# Changes to a nanobody directed at L-dopachrome isomerase

The target is L-dopachrome isomerase from Marasmiineae, possibly a single domain of it.

Target sequence: MPIIELTTNVKAPDAKAFTTALSQKSAEILGMTKYVTVTYKYDESMIFGGTYDPAFTMNVLTVLGIPTEKNAGFSQGFFEFFEKELGVPNDRGYIVFNDPGADRLGYKGTTFNIILASMPSRD

Starting nanobody, numbered sequentially along the chain: EVQLVESGGGLVQPGGSLRLSCVGSGRINGIVFSGWYRQAPGQEPEFLARIRWDGSTTYADSVKGRFTISRDLAKSTVYLQMDYLKPEDTAVYYCNALAFDEPPEAWGQGTQVTVSS

Co-folded model of the target and the binder:
Amino acid sequence: MPIIELTTNVKAPDAKAFTTALSQKSAEILGMTKYVTVTYKYDESMIFGGTYDPAFTMNVLTVLGIPTEKNAGFSQGFFEFFEKELGVPNDRGYIVFNDPGADRLGYKGTTFNIILASMPSRD
Amino acid sequence: EVQLVESGGGLVQPGGSLRLSCVGSGRINGIVFSGWYRQAPGQEPEFLARIRWDGSTTYADSVKGRFTISRDLAKSTVYLQMDYLKPEDTAVYYCNALAFDEPPEAWGQGTQVTVSS
């Protein structure tokens, strides 16, 4: 259920191969057991630190209360991946880790907090 | 997949305290809830406590006021603090957890708690 929105001034040669790789890597980094939704946007006009050299911004949205102490490790994993796959130096991007709460995520025509509350338990 | 290991059980005198730990490993960041159960020989399993993703807790009436569930998300650990223990609390204690996209619940192997003079 995590949602990743990547914007970069680096054009991936095969966008679907890239988003497939990022989705799989993101599941590994975030410690999730299933799929991660990825949107990739190429923006040739992105300026970062006053130059058009390789850069990115990324939003990582989750709603399950992953502790913020883990974000440094997540950041390291993503920056290593983007340096390897896009050639972006580790000082030319920002990642926003965002948790709006499960009551602010719509899914199946309802909110995620309602879906989670309906999951069975063994009382 | 999520794997759970309980620890902290043992022998304790009536009126004593124990703190059980349930350490999770694997893909542990999608947990919807975690809980504690116990089973004595010849008895049905008994629900004790649950903590949900939002931190809310639920307790069985039999242990309310004596047992406290808590967690340390950075350590992927759920705790059961057990105070004022009685011989009737003697059982194997199990933790469980449910990940959103990995039903059914994962279970630990259990840890023995014995309350005896």
């Amino acid at each position: 259920m995590p949602i990743i929105e990547l914007t970069t001034n680096v054009k991936a040669p095969d966008a679907k191969a890239f988003t497939t790789a990022l989705s799989q890597k993101s599941a590994e980094i975030l410690g999730m057991t299933k799929y991660v939704t990825v949107t990739y946007k190429y923006d040739e006009s992105m300026i970062f630190g006053g130059t058009y050299d390789p850069a990115f911004t990324m939003n990582v949205l989750t709603v399950l209360g992953i502790p913020t102490e883990k974000n440094a490790g997540f950041s390291q994993g993503f920056f290593e991946f983007f340096e390897k796959e896009l050639g972006v130096p580790n000082d030319r991007g920002y990642i926003v880790f965002n948790d709006p709460g499960a009551d602010r995520l719509g899914y199946k025509g309802t909110t995620f907090n309602i879906i989670l509350a309906s999951m069975p338990s063994r009382d | 997949e999520v794997q759970l290991v309980e620890s902290g059980g043992g022998l304790v005198q009536p009126g004593g305290s124990l703190r059980l730990s349930c350490v999770g490993s694997g893909r542990i960041n999608g947990i919807v809830f975690s809980g504690w159960y116990r089973q004595a020989p010849g008895q049905e399993p008994e629900f004790l406590a649950r903590i949900r993703w939002d931190g809310s807790t639920t307790y069985a009436d039999s242990v309310k006021g004596r047992f406290t569930i808590s967690r340390d998300l950075a350590k992927s650990t759920v705790y059961l603090q057990m105070d004022y223990l009685k011989p009737e609390d003697t059982a194997v204690y199990y933790c469980n957890a449910l990940a959103f996209d990995e039903p059914p619940e994962a279970w630990g192997q259990g840890t023995q708690v014995t309350v005896s003079s």

All structures and binding outcomes described here are computed predictions, and none comes from an experiment.

Trial 1. The binder changes R27→L in CDR1 and E105→N in CDR3 give a large predicted loss. In the parent sequence, R27 lies against target G31, M32 and T33 and hydrogen bonds to the M32 backbone, while E105 rests on target R122. Leucine cannot make that bond, and asparagine removes a negative charge beside the target arginine. The variant has no reliable pose, and either change could be responsible.

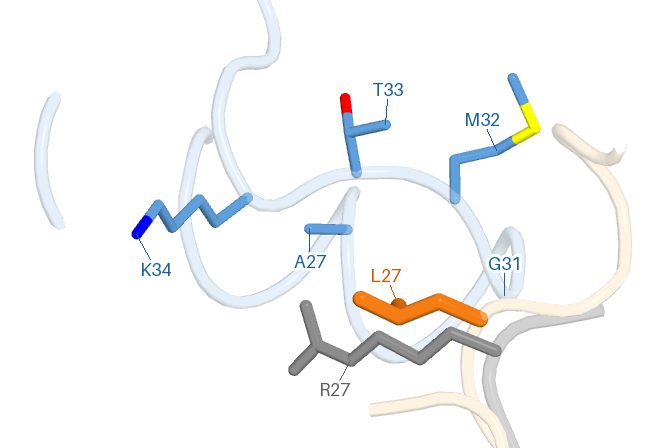
R27→L near target G31, M32 and T33, with the old side chain gray, the new one orange and target residues blue. These views use one predicted model apiece and draw its polar contacts as dashes; a bond that most other predictions lack is treated as absent in the text.

Trial 2. E105→F alone scores far below the parent sequence. The glutamate's contact with target R122, in the C-terminal tail, gives way to an uncertain binding mode. A bulky, uncharged ring probably makes a poor partner for this polar stretch.

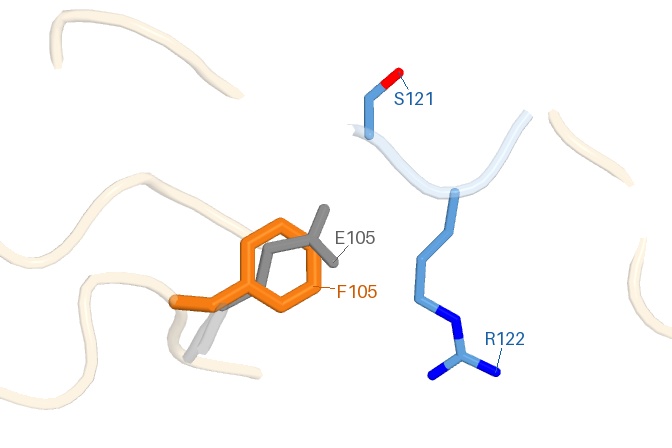
E105→F laid onto the parent pose, beside target S121 and R122.

Trial 3. Together, V32→L and F33→I in CDR1 are predicted to be deleterious. Binder V32 normally makes hydrophobic contact with target L116 and M119, and binder F33 covers target P120 and S121. The pair lengthens one side chain and removes the neighboring ring, which may spoil the fit, but the complex is too uncertain to show which matters.

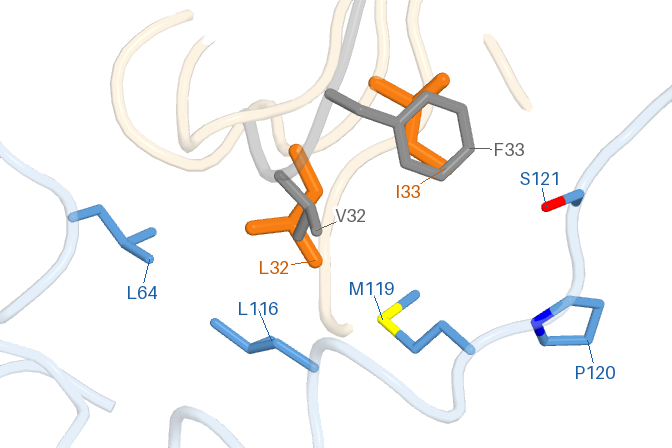
V32→L and F33→I with target L116, M119, P120 and S121.

Trial 4. N29→R in CDR1, combined with E105→M, is predicted to diminish binding greatly. Binder N29 hydrogen bonds to target K70 and to the backbone of target L30 and G31, while nestling against target M32 and I66. Arginine may be too long for this site and would bring positive charge near K70. However, methionine also removes the acid beside target R122, and the variant cannot be placed reliably, so the cause is unresolved.

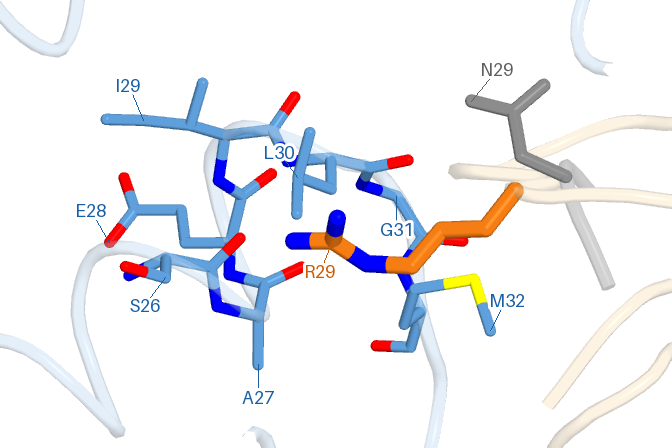
N29→R laid onto the parent pose, near target L30, G31 and M32.

Trial 5. I28→M in CDR1 is predicted to be beneficial. Isoleucine only grazes target G31 and K70, and methionine grazes G31 alone, so the contacts do not explain the gain. An effect on the shape of the binder loop is possible. The M28 variant becomes the parent sequence.

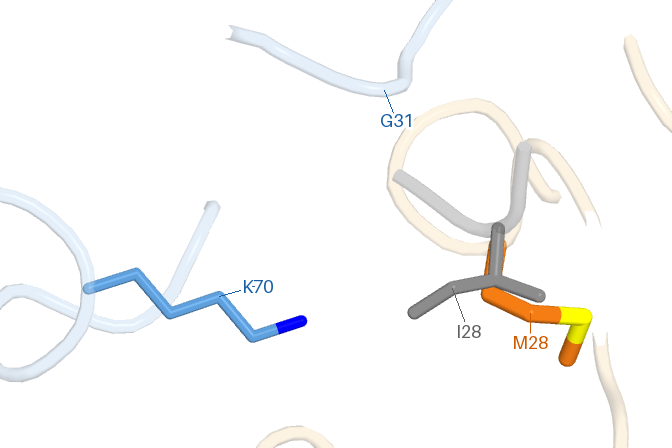
I28→M beside target G31 and K70.

Trial 6. T58→K in CDR2 scores below the parent sequence. Threonine has no persistent contact, whereas lysine reaches the target's last residue, D123, and forms a salt bridge. Binder E105 also gains a salt bridge to target R122, but binder L98 loses contact with target M119. That lost hydrophobic packing may outweigh the new charge pairs.

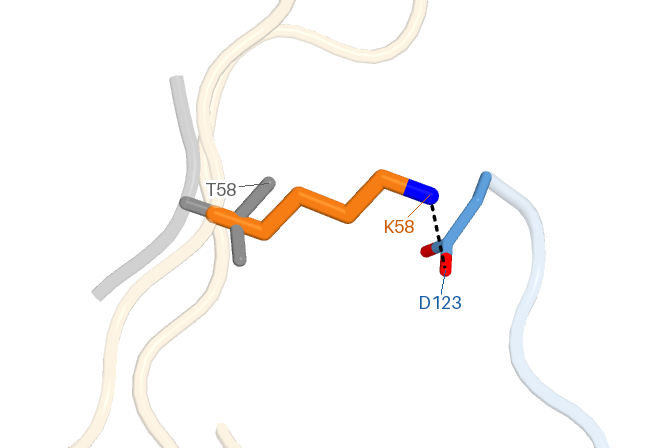
T58→K with target D123.

Trial 7. With M28→T and E105→F, the predicted loss is large. In the parent sequence, binder M28 brushes target G31, and E105 has only light contact with target S121 and R122. The variant adopts no dependable pose. E105→F caused a similar loss alone in trial 2, so little can be concluded about threonine.

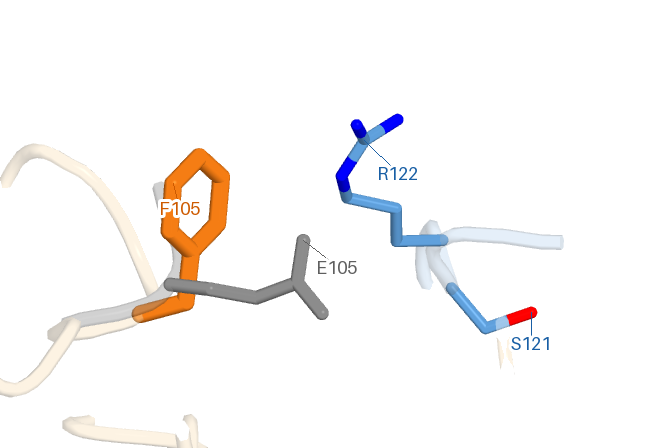
E105→F laid onto the parent pose, next to target S121 and R122.

Trial 8. F33→I with T58→K is predicted to boost binding. Binder I33 gives up the ring's packing against target P120 and S121, keeping only a light touch on S121. The salt bridges from binder K58 to target D123 and from binder E105 to target R122 appear again, this time without loss of the L98 contact with target M119. Comparison with trial 6 shows that isoleucine makes the difference when K58 is present, perhaps by leaving the target's tail room to settle. Both changes join M28 in the parent sequence.

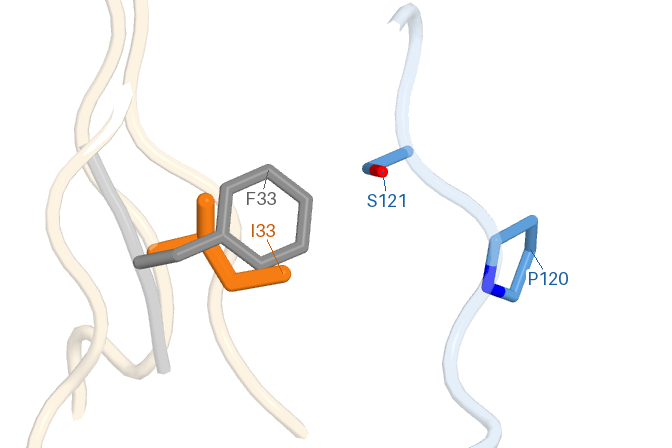
F33→I beside target P120 and S121.

Trial 9. The reversion I33→F, paired with L98→R in CDR3, gives a predicted loss. The restored ring again covers target P120 and S121. Binder R98 keeps leucine's contact with target M119 and adds a hydrogen bond to the P120 backbone. These added contacts do not explain the loss, although two large side chains may crowd the same stretch of tail.

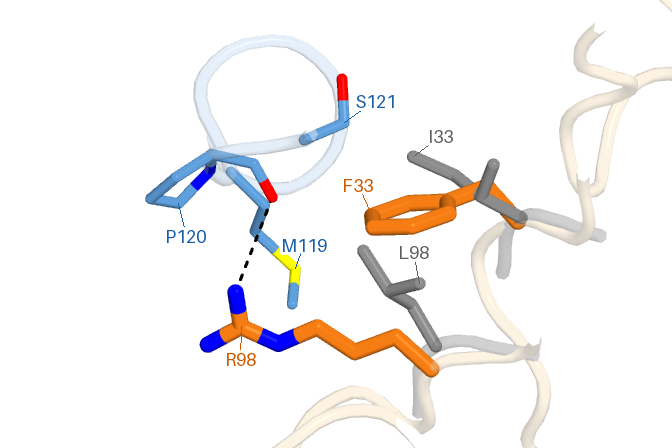
I33→F and L98→R with target M119, P120 and S121.

Trial 10. L98→R alone is predicted to be neutral. Arginine exchanges leucine's packing against target M119 for a hydrogen bond to the P120 backbone, in what appears to be an even trade. Binder R27 also gains contact with target M32 and a hydrogen bond to its backbone. The parent sequence keeps L98, and the comparison points to the restored phenylalanine as the source of the loss in trial 9.

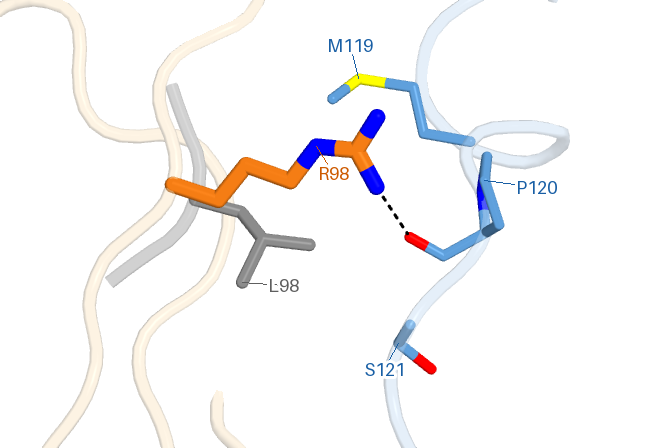
L98→R near target M119, P120 and S121.

Trial 11. I33→F plus E105→F is predicted to be strongly deleterious. Binder I33 only skims target S121, but E105 now holds target R122 through both packing and a salt bridge, which phenylalanine cannot form. The resulting pose is uncertain. Earlier trials count against both changes, and E105→F may suffice to explain a loss this large.

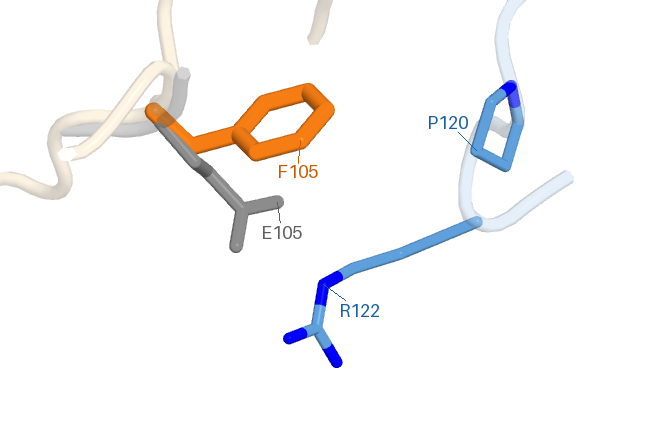
E105→F laid onto the parent pose, with target P120 and R122.

Trial 12. The reversion K58→T and the CDR3 change D101→E together score far below the parent sequence. Threonine removes the salt bridge to target D123, while glutamate lengthens a side chain that touches and hydrogen bonds to target T33. Contacts with two separate parts of the target are thus altered at once, and no reliable complex emerges to distinguish their effects.

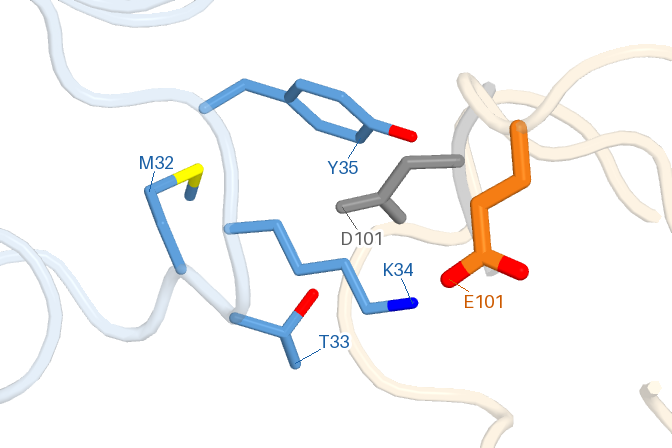
D101→E near target M32, T33 and K34.

Trial 13. A large predicted loss follows R50→L in CDR2 and F100→V in CDR3. Binder R50 has only marginal contact with target D123 in the parent sequence, while binder F100 sits against the helical target residues F112 and L116. Valine is probably too small to cover that hydrophobic patch, and leucine removes a positive charge near D123. With the binding mode undefined, neither can be singled out.

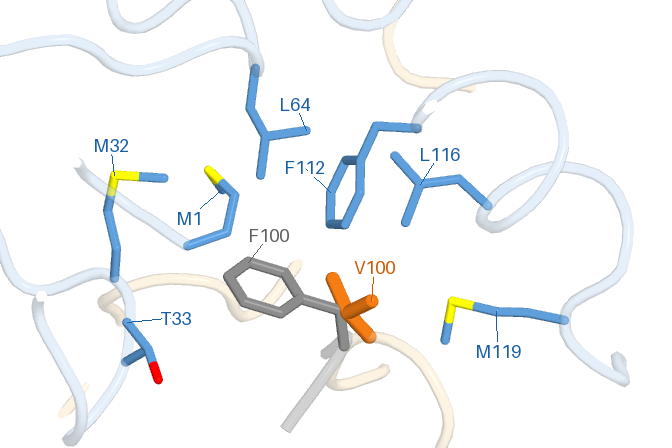
F100→V laid onto the parent pose, with target F112, L116 and M119.

Trial 14. R27→I with L98→Y is predicted to diminish binding sharply. Binder R27 hydrogen bonds to the backbone of target A27 and T33 and lies along target G31, T33 and K34. Isoleucine still contacts this loop, at G31, M32 and T33, but makes neither bond. Tyrosine loses leucine's packing against target M119 and only grazes P120, while binder D101 stops packing against target T33. Losses at both the loop and the tail plausibly contribute.

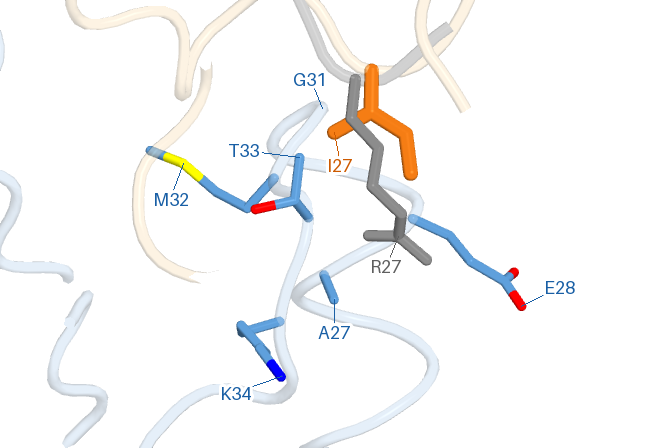
R27→I with target A27, G31, M32, T33 and K34.

Trial 15. E105→F, now alone in the current parent sequence, is predicted to be highly deleterious. The side chain can no longer form a salt bridge with target R122, and the pose becomes unreliable. Agreement with trial 2 suggests that the preference for glutamate holds across these backgrounds.

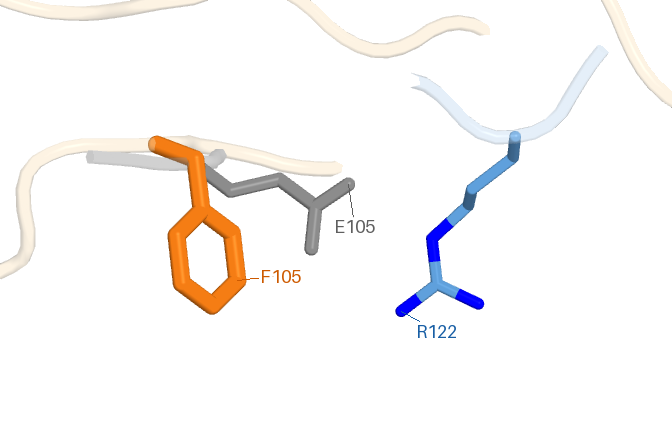
E105→F laid onto the parent pose, facing target R122.

Trial 16. The variant with R27→K and R50→T scores far below the parent sequence. Lysine keeps the charge of binder R27 but lacks the branched guanidinium group suited to bridging the backbone of target A27 and T33. Threonine removes the arginine that lightly touches target D123. No trustworthy pose is found, and both explanations remain open.

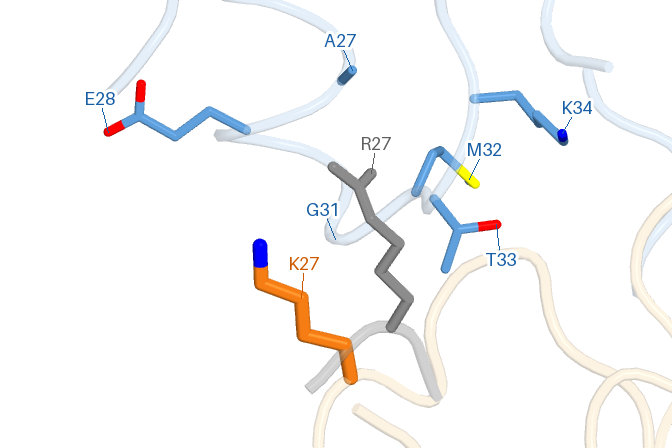
R27→K near target A27, G31, T33 and K34.

Trial 17. A99→V and D101→E, both in CDR3, are predicted to be deleterious. Valine skims target M119 just as alanine does, and glutamate preserves aspartate's packing and hydrogen bond with target T33. Binder framework residue F47 gains contact with target R122. The contacts do not account for the loss, though the larger side chains might strain the binder loop.

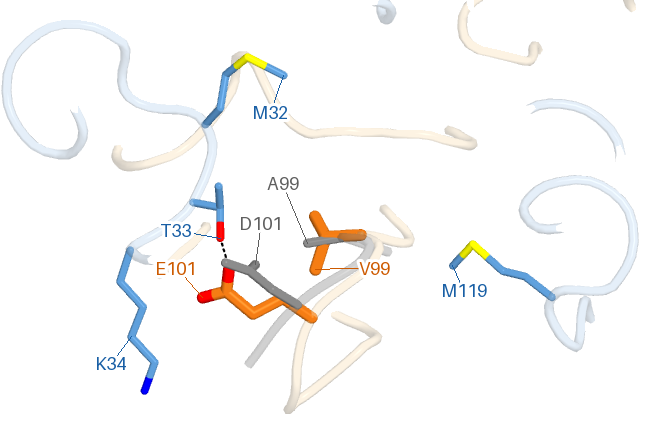
A99→V and D101→E with target T33, K34 and M119.

Trial 18. E105→W produces a large predicted loss. Tryptophan lies against target S121 and R122, but the salt bridge to R122 is gone. Binder R27 also gains contact with target M32 while losing its hydrogen bond to the T33 backbone. Every replacement tried at binder position 105 is uncharged and accompanies a large loss, suggesting that packing cannot substitute for the acid.

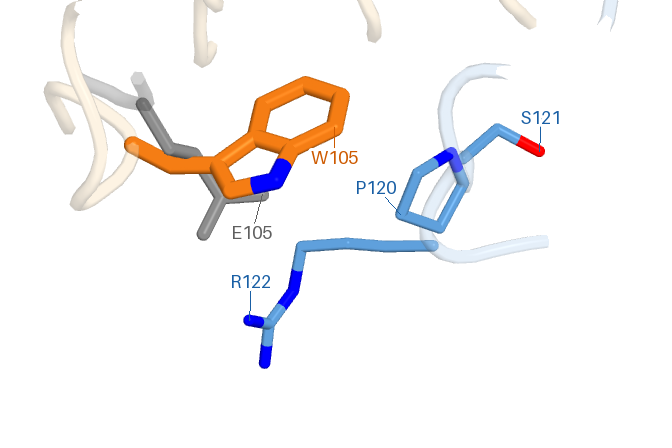
E105→W beside target P120, S121 and R122.

Trial 19. M28→T with L98→R gives a predicted gain. Binder T28 keeps the main-chain hydrogen bond to target G31 that M28 makes in the parent sequence. Binder R98 again exchanges packing against target M119 for a hydrogen bond to the P120 backbone. Because L98→R alone is neutral in trial 10, threonine makes the difference in this background, although its unchanged contact does not reveal why. Both changes are kept.

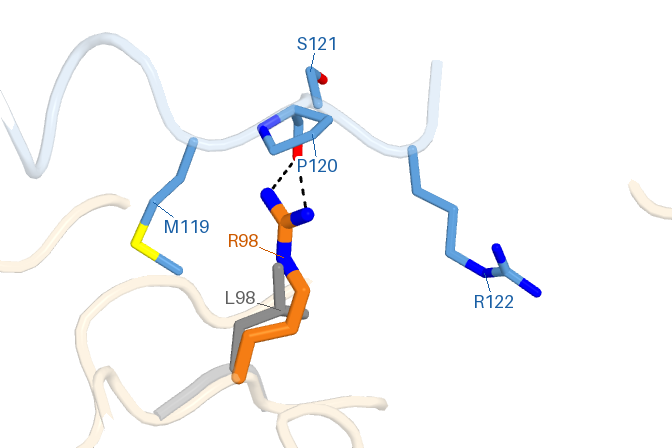
L98→R with target M119, P120, S121 and R122.

The best design is that of trial 19, which carries I28→T, F33→I, T58→K and L98→R relative to the start. It scores far above the starting nanobody, and its interface is predicted with confidence.

Final sequence: EVQLVESGGGLVQPGGSLRLSCVGSGRTNGIVISGWYRQAPGQEPEFLARIRWDGSTKYADSVKGRFTISRDLAKSTVYLQMDYLKPEDTAVYYCNARAFDEPPEAWGQGTQVTVSS

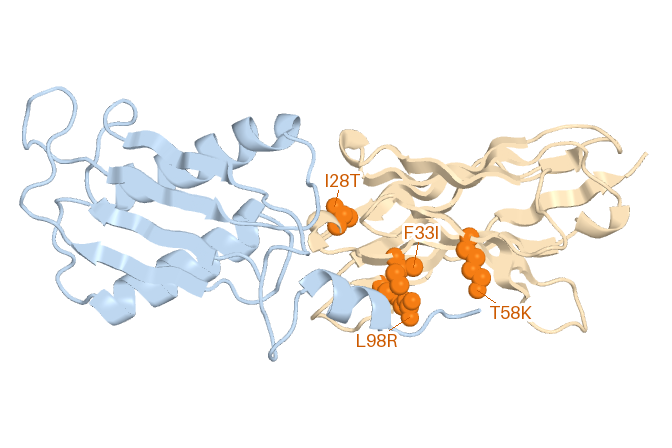
The final complex, with the target pale blue, the binder pale orange and side chains that differ from the start as orange spheres.

The predictions favor a binder that engages three regions of this target. At the target's C-terminal tail, they favor complementary charges, with binder E105 facing R122 and binder K58 facing D123. The aromatic framework residues Y37, F47 and W107 pack around these two target residues. Binder K58 is favorable in combination with isoleucine, rather than phenylalanine, at binder position 33. Binder R98 can hydrogen bond to the target P120 backbone, and accompanies a gain when paired with T28.

Along the target loop from L30 to K34, the favored designs keep binder R27 and D101 against the loop, with T28 and N29 hydrogen bonding to its backbone and N29 also bonding to target K70. At the hydrophobic surface around target L116, they keep the compact binder V32 and the large aromatic side chains of W53 and F100. Support for retaining these residues is less direct, since R27, N29, V32, F100 and D101 are changed only in pairs and W53 is never varied.

The predictions argue most clearly against replacing binder E105 with an uncharged aromatic residue, and against phenylalanine at position 33 alongside K58. More tentatively, they disfavor replacing binder R27 or R50, shrinking F100, or enlarging N29, V32, A99 or D101.